Shaping a helical minibinder against a UBC core domain

A site that mixes greasy and charged side chains poses a double problem: a binder must cover the nonpolar surface without stranding the nearby charges away from water. The target here, a UBC core domain-containing protein from the Terrabacteria group, presented such a site across its helices and loops. All structures and outcomes below were computed, and no affinity was measured.

Target sequence: MGVAKMSAWRTDQRMRLAAEAEVLKTELPHFTWYDEASATNATIRGEHTTTAGNTYRLCLHVTSNFPNSLPGLYVTSPCPLVGYGGKTIQSYGTSHTMHVWKPDWDNYAKLCHWKEEFWSPSNTLLSVLMKGMLWLEAFEVHCKTGKSIDEYSLNFR

Starting binder, 80 residues: DDDKDDDELFEFFKIIFDIMDLLAEGRGDNNEFSEEEMKILDELMDFIEEFFEKLKNSAVAGEVRGVLRIFFKYLALVLK

A model of the two together, with the target as the first chain:
């Protein structure tokens, strides 16, 4: 029986993630690690309540090659994520309009917080989560106005 | 008018995200901004101040202040 999918982090990754965890504990104490010892399943989950008072659940998947690869950022609640006119965010097609990726996980909206070619290992998990929080604020303007989020470039275009 | 305030808030968000994109692009391999990039950043920050002054007493002032709190925290973390 193989358990290769439950790979542990390398020593250098564990040192980096320990530093990341200390920053998150200070700056976003309401976000919680899940499966943090697994290089394939580790996530950071928590809620953001927007200025308007609406609460969303964010899930950040720390990918197995972090920090050399970008993490995946998802809105897991509400699900589906519903925009202007009752349309799900995924119904905007290939997500160019709303800065989301094709879902690869339970139909959650996956946010485009960085283009892969511009990701740098110096970027932090906190900065990705804060981009997600700003996206949620912009999403609520979309819900009121119908204007697409592709006018908001979260990553270099 | 509500539509006018919402339109201005939309434009405010465009400026915020343009700055975030500039910060991502300008931090290239050596984490330094060019003189041109610093100039663009200064112009975008001036637009933020202009929109804040326009909207600070509007129906969307709460949204503007909340977004700016998040944005300035993001800036402080990125520019370290």
């Amino acid at each position: 029986m193989g358990v290769a999918k439950m790979s542990a982090w390398r020593t250098d990754q564990r040192m980096r993630l320990a530093a990341e965890a200390e920053v998150l504990k200070t700056e976003l104490p309401h976000f919680t690690w899940y499966d943090e010892a697994s290089a394939t399943n580790a996530t950071i989950r928590g809620e953001h309540t927007t200025t308007a008072g609406n609460t969303y659940r964010l899930c950040l998947h720390v990918t197995s090659n972090f920090p050399n690869s970008l993490p995946g950022l998802y809105v897991t609640s509400p699900c589906p994520l519903v925009g202007y006119g009752g349309k799900t965010i995924q119904s905007y097609g290939t997500s160019h309009t709303m800065h989301v990726w094709k879902p690869d996980w339970d139909n959650y909206a996956k946010l485009c917080h960085w283009k892969e070619e511009f990701w740098s290992p110096s970027n932090t998990l906190l900065s990705v989560l804060m981009k997600g929080m700003l996206w949620l604020e912009a999403f609520e303007v979309h819900c009121k106005t119908g204007k697409s989020i592709d006018e908001y470039s979260l990553n270099f275009r | 008018d509500d539509d006018k305030d919402d339109d201005e808030l939309f434009e405010f968000f465009k400026i915020i995200f343009d700055i975030m994109d500039l910060l991502a692009e300008g931090r290239g391999d050596n984490n330094e901004f060019s003189e041109e990039e610093m100039k663009i950043l200064d112009e975008l920050m001036d637009f933020i101040e202009e929109f804040f002054e326009k909207l600070k007493n509007s129906a969307v002032a709460g949204e503007v202040r909340g977004v700016l709190r998040i944005f300035f925290k993001y800036l402080a973390l990125v520019l370290k």

The binder met the target with helices 1 and 3. Each round mutated the best design so far and was judged against it.

Round 1 made M20->L in helix 1, where methionine lay against target K131 and L134. The mutation was a predicted upgrade to binding and was kept. Leucine held both contacts, and binder F71 now also reached target L134. The shorter, branched side chain may have let the neighboring helix settle closer.

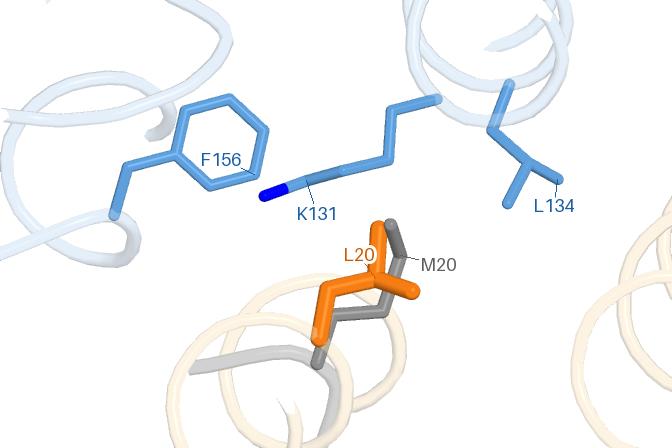
M20->L beside target K131, L134 and F156, with the old side chain gray, the new one orange and target residues blue. These views use one predicted model apiece and draw its polar contacts as dashes; a bond that most other predictions lack is treated as absent in the text.

Round 2 made L41->Y in helix 2, at a position with no lasting target contact. The model said this weakened the interface, so leucine stayed. Tyrosine did not engage the target either, and the contacts left the loss unexplained.

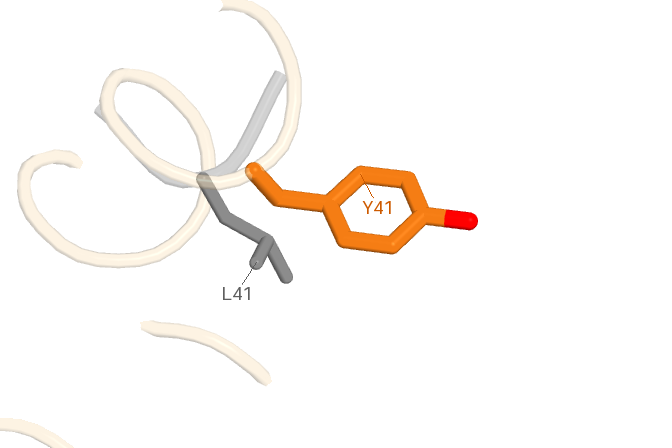
L41->Y, with the old binder laid onto the new pose and no target residue near enough to draw.

Round 3 made G62->P in helix 3, where glycine grazed target T51. Put simply, the binder was expected to stick far less tightly, and the mutation was dropped. No reliable bound arrangement emerged. Proline lacks the backbone hydrogen that helices use for bonding and may have distorted this one.

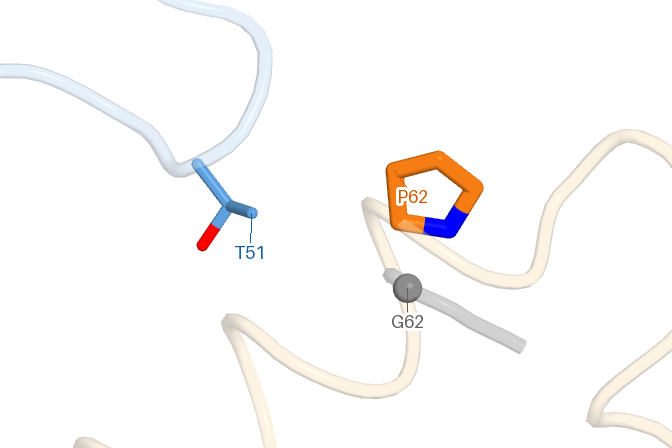
G62->P beside target T51.

Round 4 made D21->E in helix 1, where aspartate rested on target N155 and F156. Per the model, this probably impaired recognition severely, and it was not kept. The binder could not be placed with confidence, so the cost of one extra methylene group had no clear structural explanation.

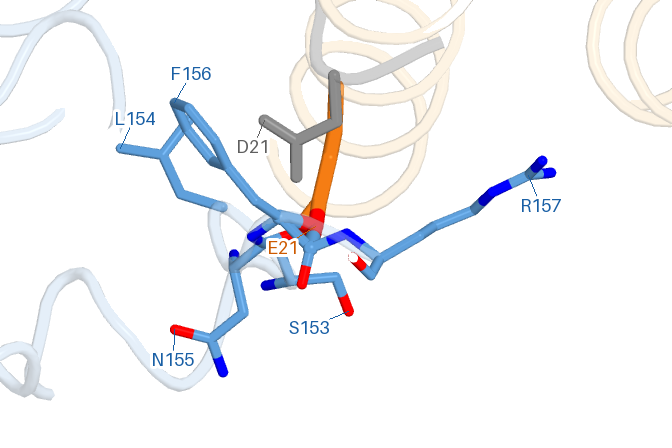
D21->E beside target S153, L154, N155, F156 and R157.

Round 5 combined D21->E with A24->E in helix 1 and Y74->V in helix 3. Binder D21 had touched target N155 and F156, A24 target W114, and Y74 target S127, M130 and K131. The predicted interface was likely worse than that of the best design so far, and the set was discarded. The new E21 and E24 formed salt bridges with target K115 and K131, respectively, but valine did not reach target S127, and binder L20 left target L134. Lost packing may have outweighed the charge pairs, though no single mutation could be blamed.

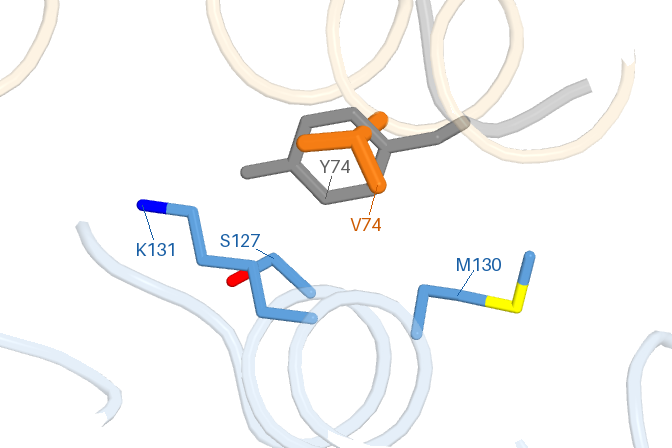
Y74->V beside target S127, M130 and K131.

Round 6 made A24->E, R27->K and G28->A in helix 1. Of the old residues, only A24 had a steady partner, target W114. The combination was predicted to enhance affinity, and all three mutations were carried forward. E24 kept that partner and formed a salt bridge with target K131, while K27 brushed target S120, S122 and N123, and A28 brushed target F118 and S120. The charge pair and alanine's preference for helices were plausible contributors, but their effects were not separated.

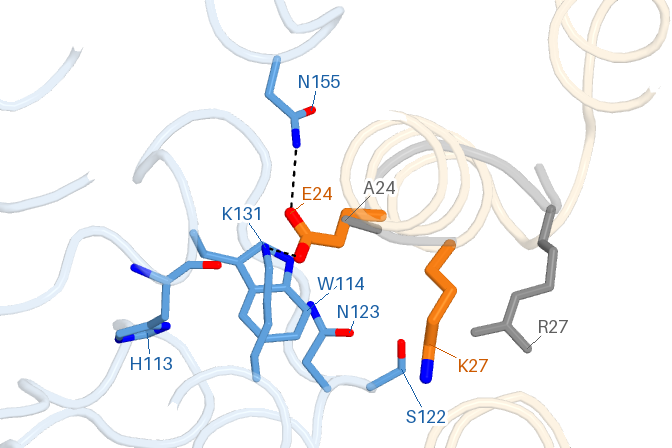
A24->E and R27->K beside target H113, W114, S122, N123, K131 and N155.

Round 7 made K14->L and F17->D in helix 1. The lysine had skimmed target D150 and E151, and the phenylalanine had sat on target L134, W135 and A138. The pair amounted to a large downgrade in modelled binding and was rejected. No trustworthy complex was obtained. Putting a carboxylate on a nonpolar patch was probably costly, although losing the lysine near two acids could also have mattered.

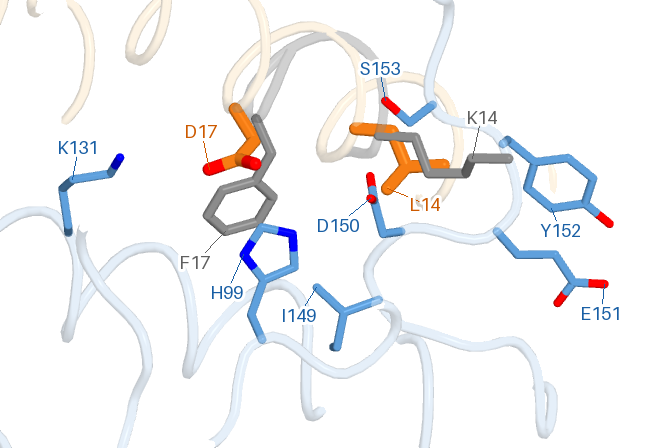
K14->L and F17->D with target residues including K131, I149, D150, E151 and Y152.

Round 8 made L9->I, F17->L and A28->S in helix 1. Binder L9 had touched target V141, F17 the same nonpolar patch, and A28, lightly, target F118 and S120. The model indicated a much weaker interface, so none was kept. The binder's placement was again uncertain. This round and the previous one both removed the F17 ring, which suggested its importance without isolating it.

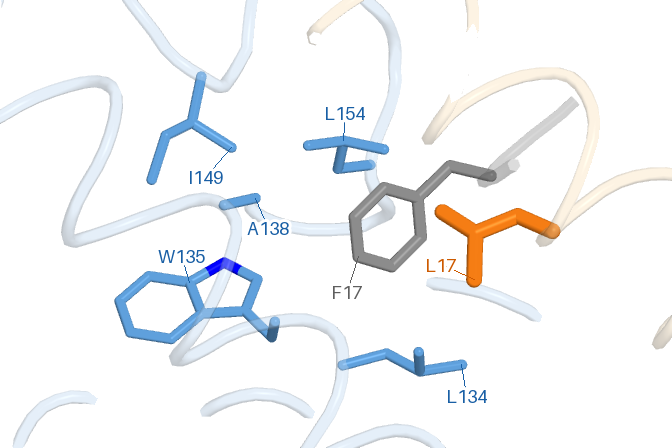
F17->L beside target L134, W135, A138, I149 and L154.

Round 9 made E63->L in helix 3, where glutamate formed a salt bridge with target K144. In short, the binder was predicted to hold on far less tightly, and glutamate stayed. Leucine lay against target T51 instead, a contact that apparently could not make up for the lost charge.

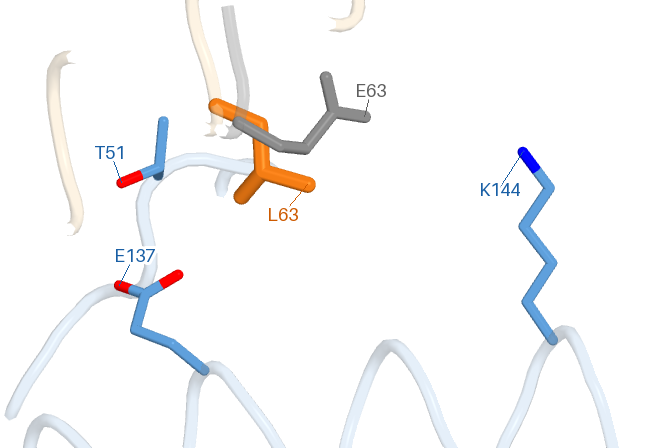
E63->L beside target T51, E137 and K144.

Round 10 paired D21->E with R69->K in helix 3. By then binder D21 formed a salt bridge with target K131, while R69 had no regular partner on the target. According to the model, the pair probably enhanced recognition, and both were adopted. E21 formed a salt bridge with target K115 and touched target F118 and L154, while K69 remained off the interface. D21->E had fared differently in rounds 4 and 5. Perhaps it helped only with binder E24 and Y74 both present, though a contribution from K69 or the other round 6 mutations could not be excluded.

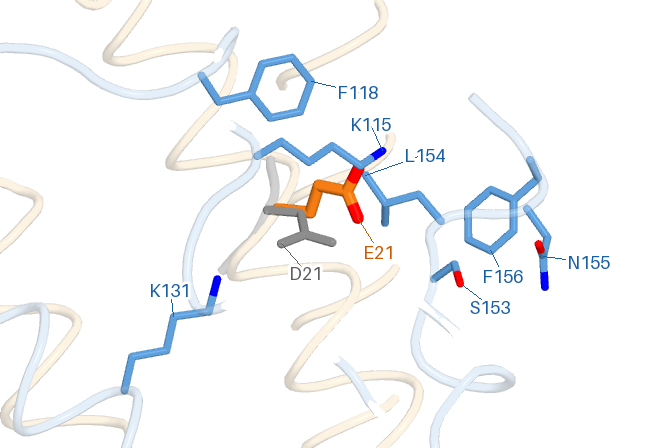
D21->E with target residues including K115, F118, K131 and L154.

Round 11 made F10->T in helix 1, where the ring contacted target V141, K147, E151 and Y152. The computed interface was likely about equal to that of the best design so far, so phenylalanine remained. Threonine made only glancing contacts, but binder F13, K14 and F17 all gained contact with target I149, which may have compensated.

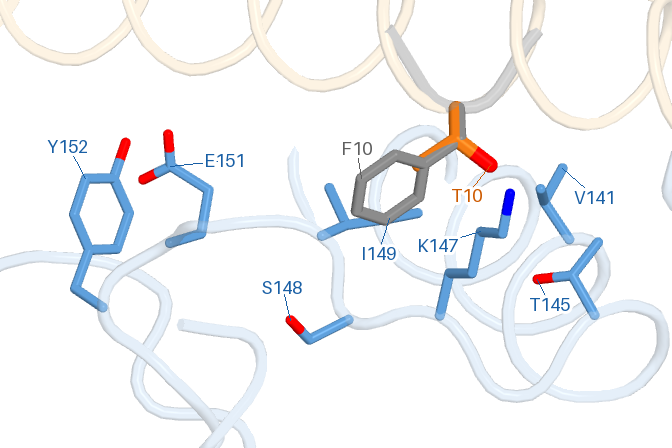
F10->T with target residues including V141, K147, I149 and Y152.

Round 12 made Y74->I, at a tyrosine that by then leaned on target W114 and S127. The change was roughly neutral for predicted affinity and was not adopted. Isoleucine met target M130, K131 and L134, seemingly trading one set of contacts for another of similar worth.

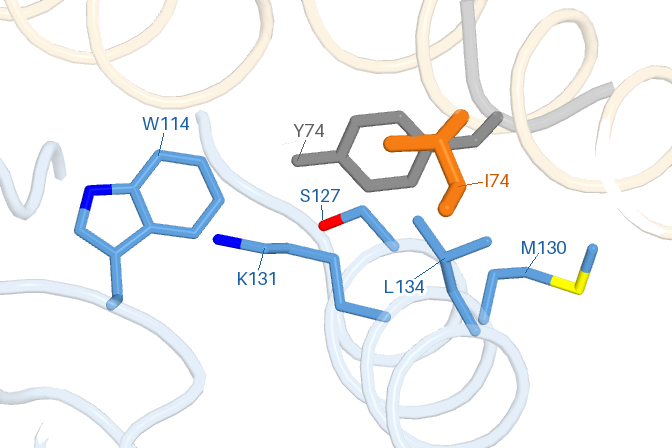
Y74->I beside target W114, S127, M130, K131 and L134.

Round 13 made L44->F in helix 2, where leucine had no persistent contact with the target. This counted as a downgrade to predicted binding, and leucine was retained. Phenylalanine gained no steady partner, so the contacts offered no explanation.

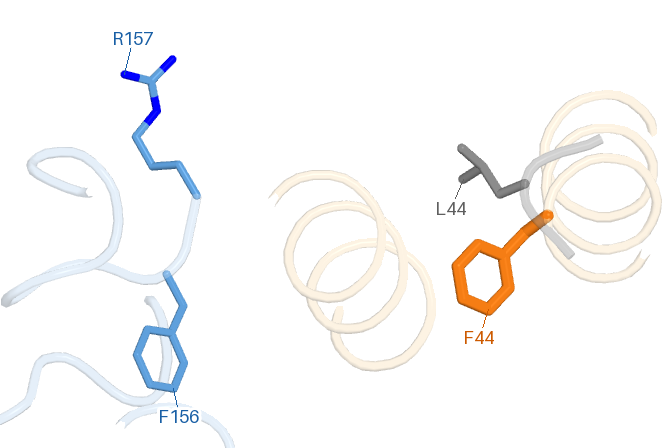
L44->F with target F156 and R157.

Round 14 made L22->Y in helix 1 and V67->L in helix 3. Binder L22 had no stable target contact, whereas V67 rested against target E137. In the model the pair greatly weakened the interface, and both were dropped. Y22 only grazed target F156, L67 sat loosely by target T51, L134 and E137, and binder L20, E21 and K27 each lost a contact. Added bulk at either position may have shifted the helices.

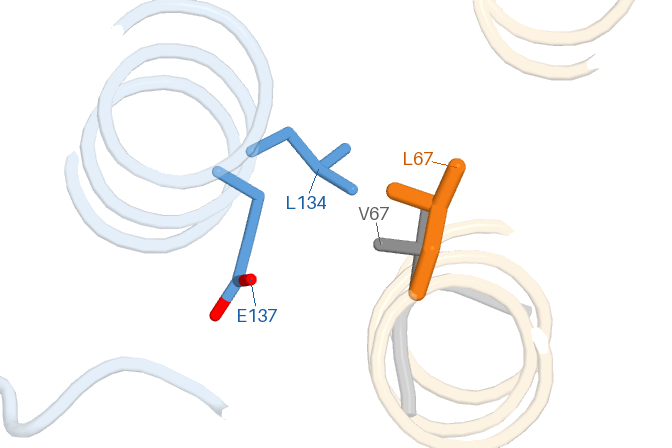
V67->L beside target L134 and E137.

Round 15 made F13->L in helix 1, where the ring covered target E137, A138, V141 and Y152. Put simply, the binder was expected to stick more tightly, and leucine was kept. It preserved the first three contacts and gave up the last, while binder L77 gained target S127. A smaller nonpolar side chain may have fitted the target helix more comfortably.

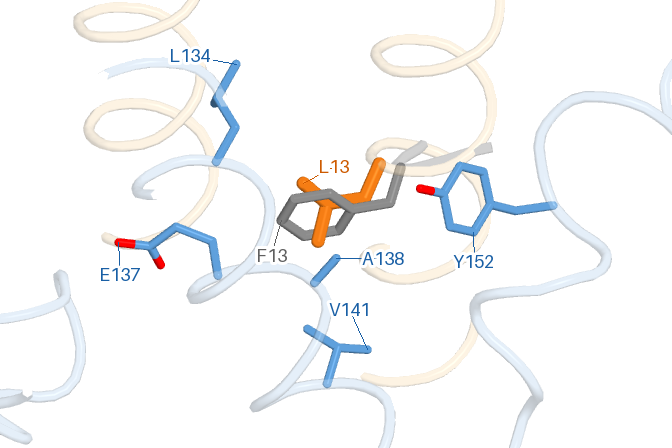
F13->L beside target L134, E137, A138, V141 and Y152.

Round 16 made L77->E in helix 3, where leucine touched target L126 and S127. Per the model, this probably improved recognition, and it was kept. Glutamate retained both contacts and added packing and a hydrogen bond with target T124. Its methylene groups likely stood in for leucine while its carboxylate suited the polar edge of the site.

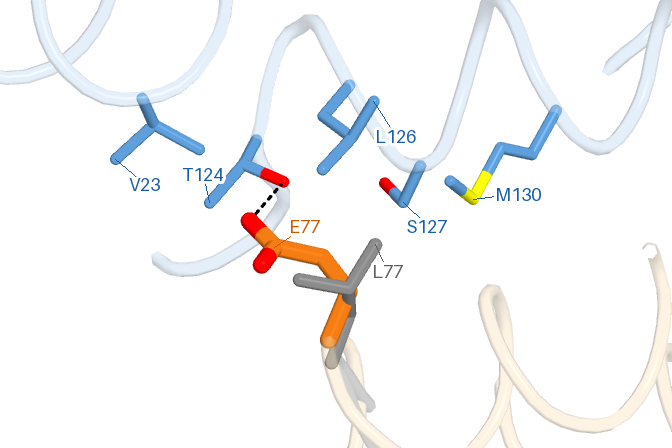
L77->E beside target V23, T124, L126, S127 and M130.

The best design overall carried F13->L, M20->L, D21->E, A24->E, R27->K, G28->A, R69->K and L77->E. Its predicted binding was far better than that of the start, and its interface was modelled with confidence.

Final sequence: DDDKDDDELFEFLKIIFDILELLEEGKADNNEFSEEEMKILDELMDFIEEFFEKLKNSAVAGEVRGVLKIFFKYLAEVLK

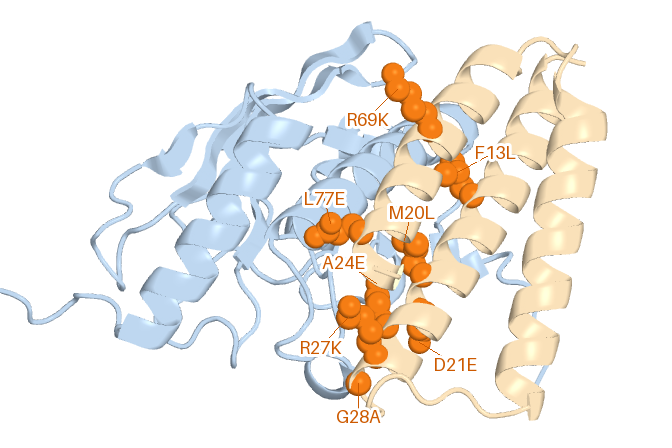
The whole final complex, with the target pale blue, the binder pale orange and side chains that differ from the start as orange spheres.

The predictions favored a nonpolar center, with binder L13, F17, L20 and I70 covering the target helix from M130 to V141. Leucine was preferred to the original residue at binder positions 13 and 20, while position 10 tolerated threonine and position 74 isoleucine. Around that center, the favored designs placed acids near the target's lysines and hydroxyl groups: binder D6, D7, E21, E24 and E77 met target K144, K147, K115, K131 and T124, respectively. E21 was favored only in the company of other mutations, and glutamate was preferred to leucine at position 63, although its salt bridge was absent from the final model.

The predictions argued against proline at binder position 62 and against the aromatic replacements tried in helix 2. Less certainly, because the mutations came in groups, they also argued against removing the F17 ring or enlarging positions 22 and 67 together.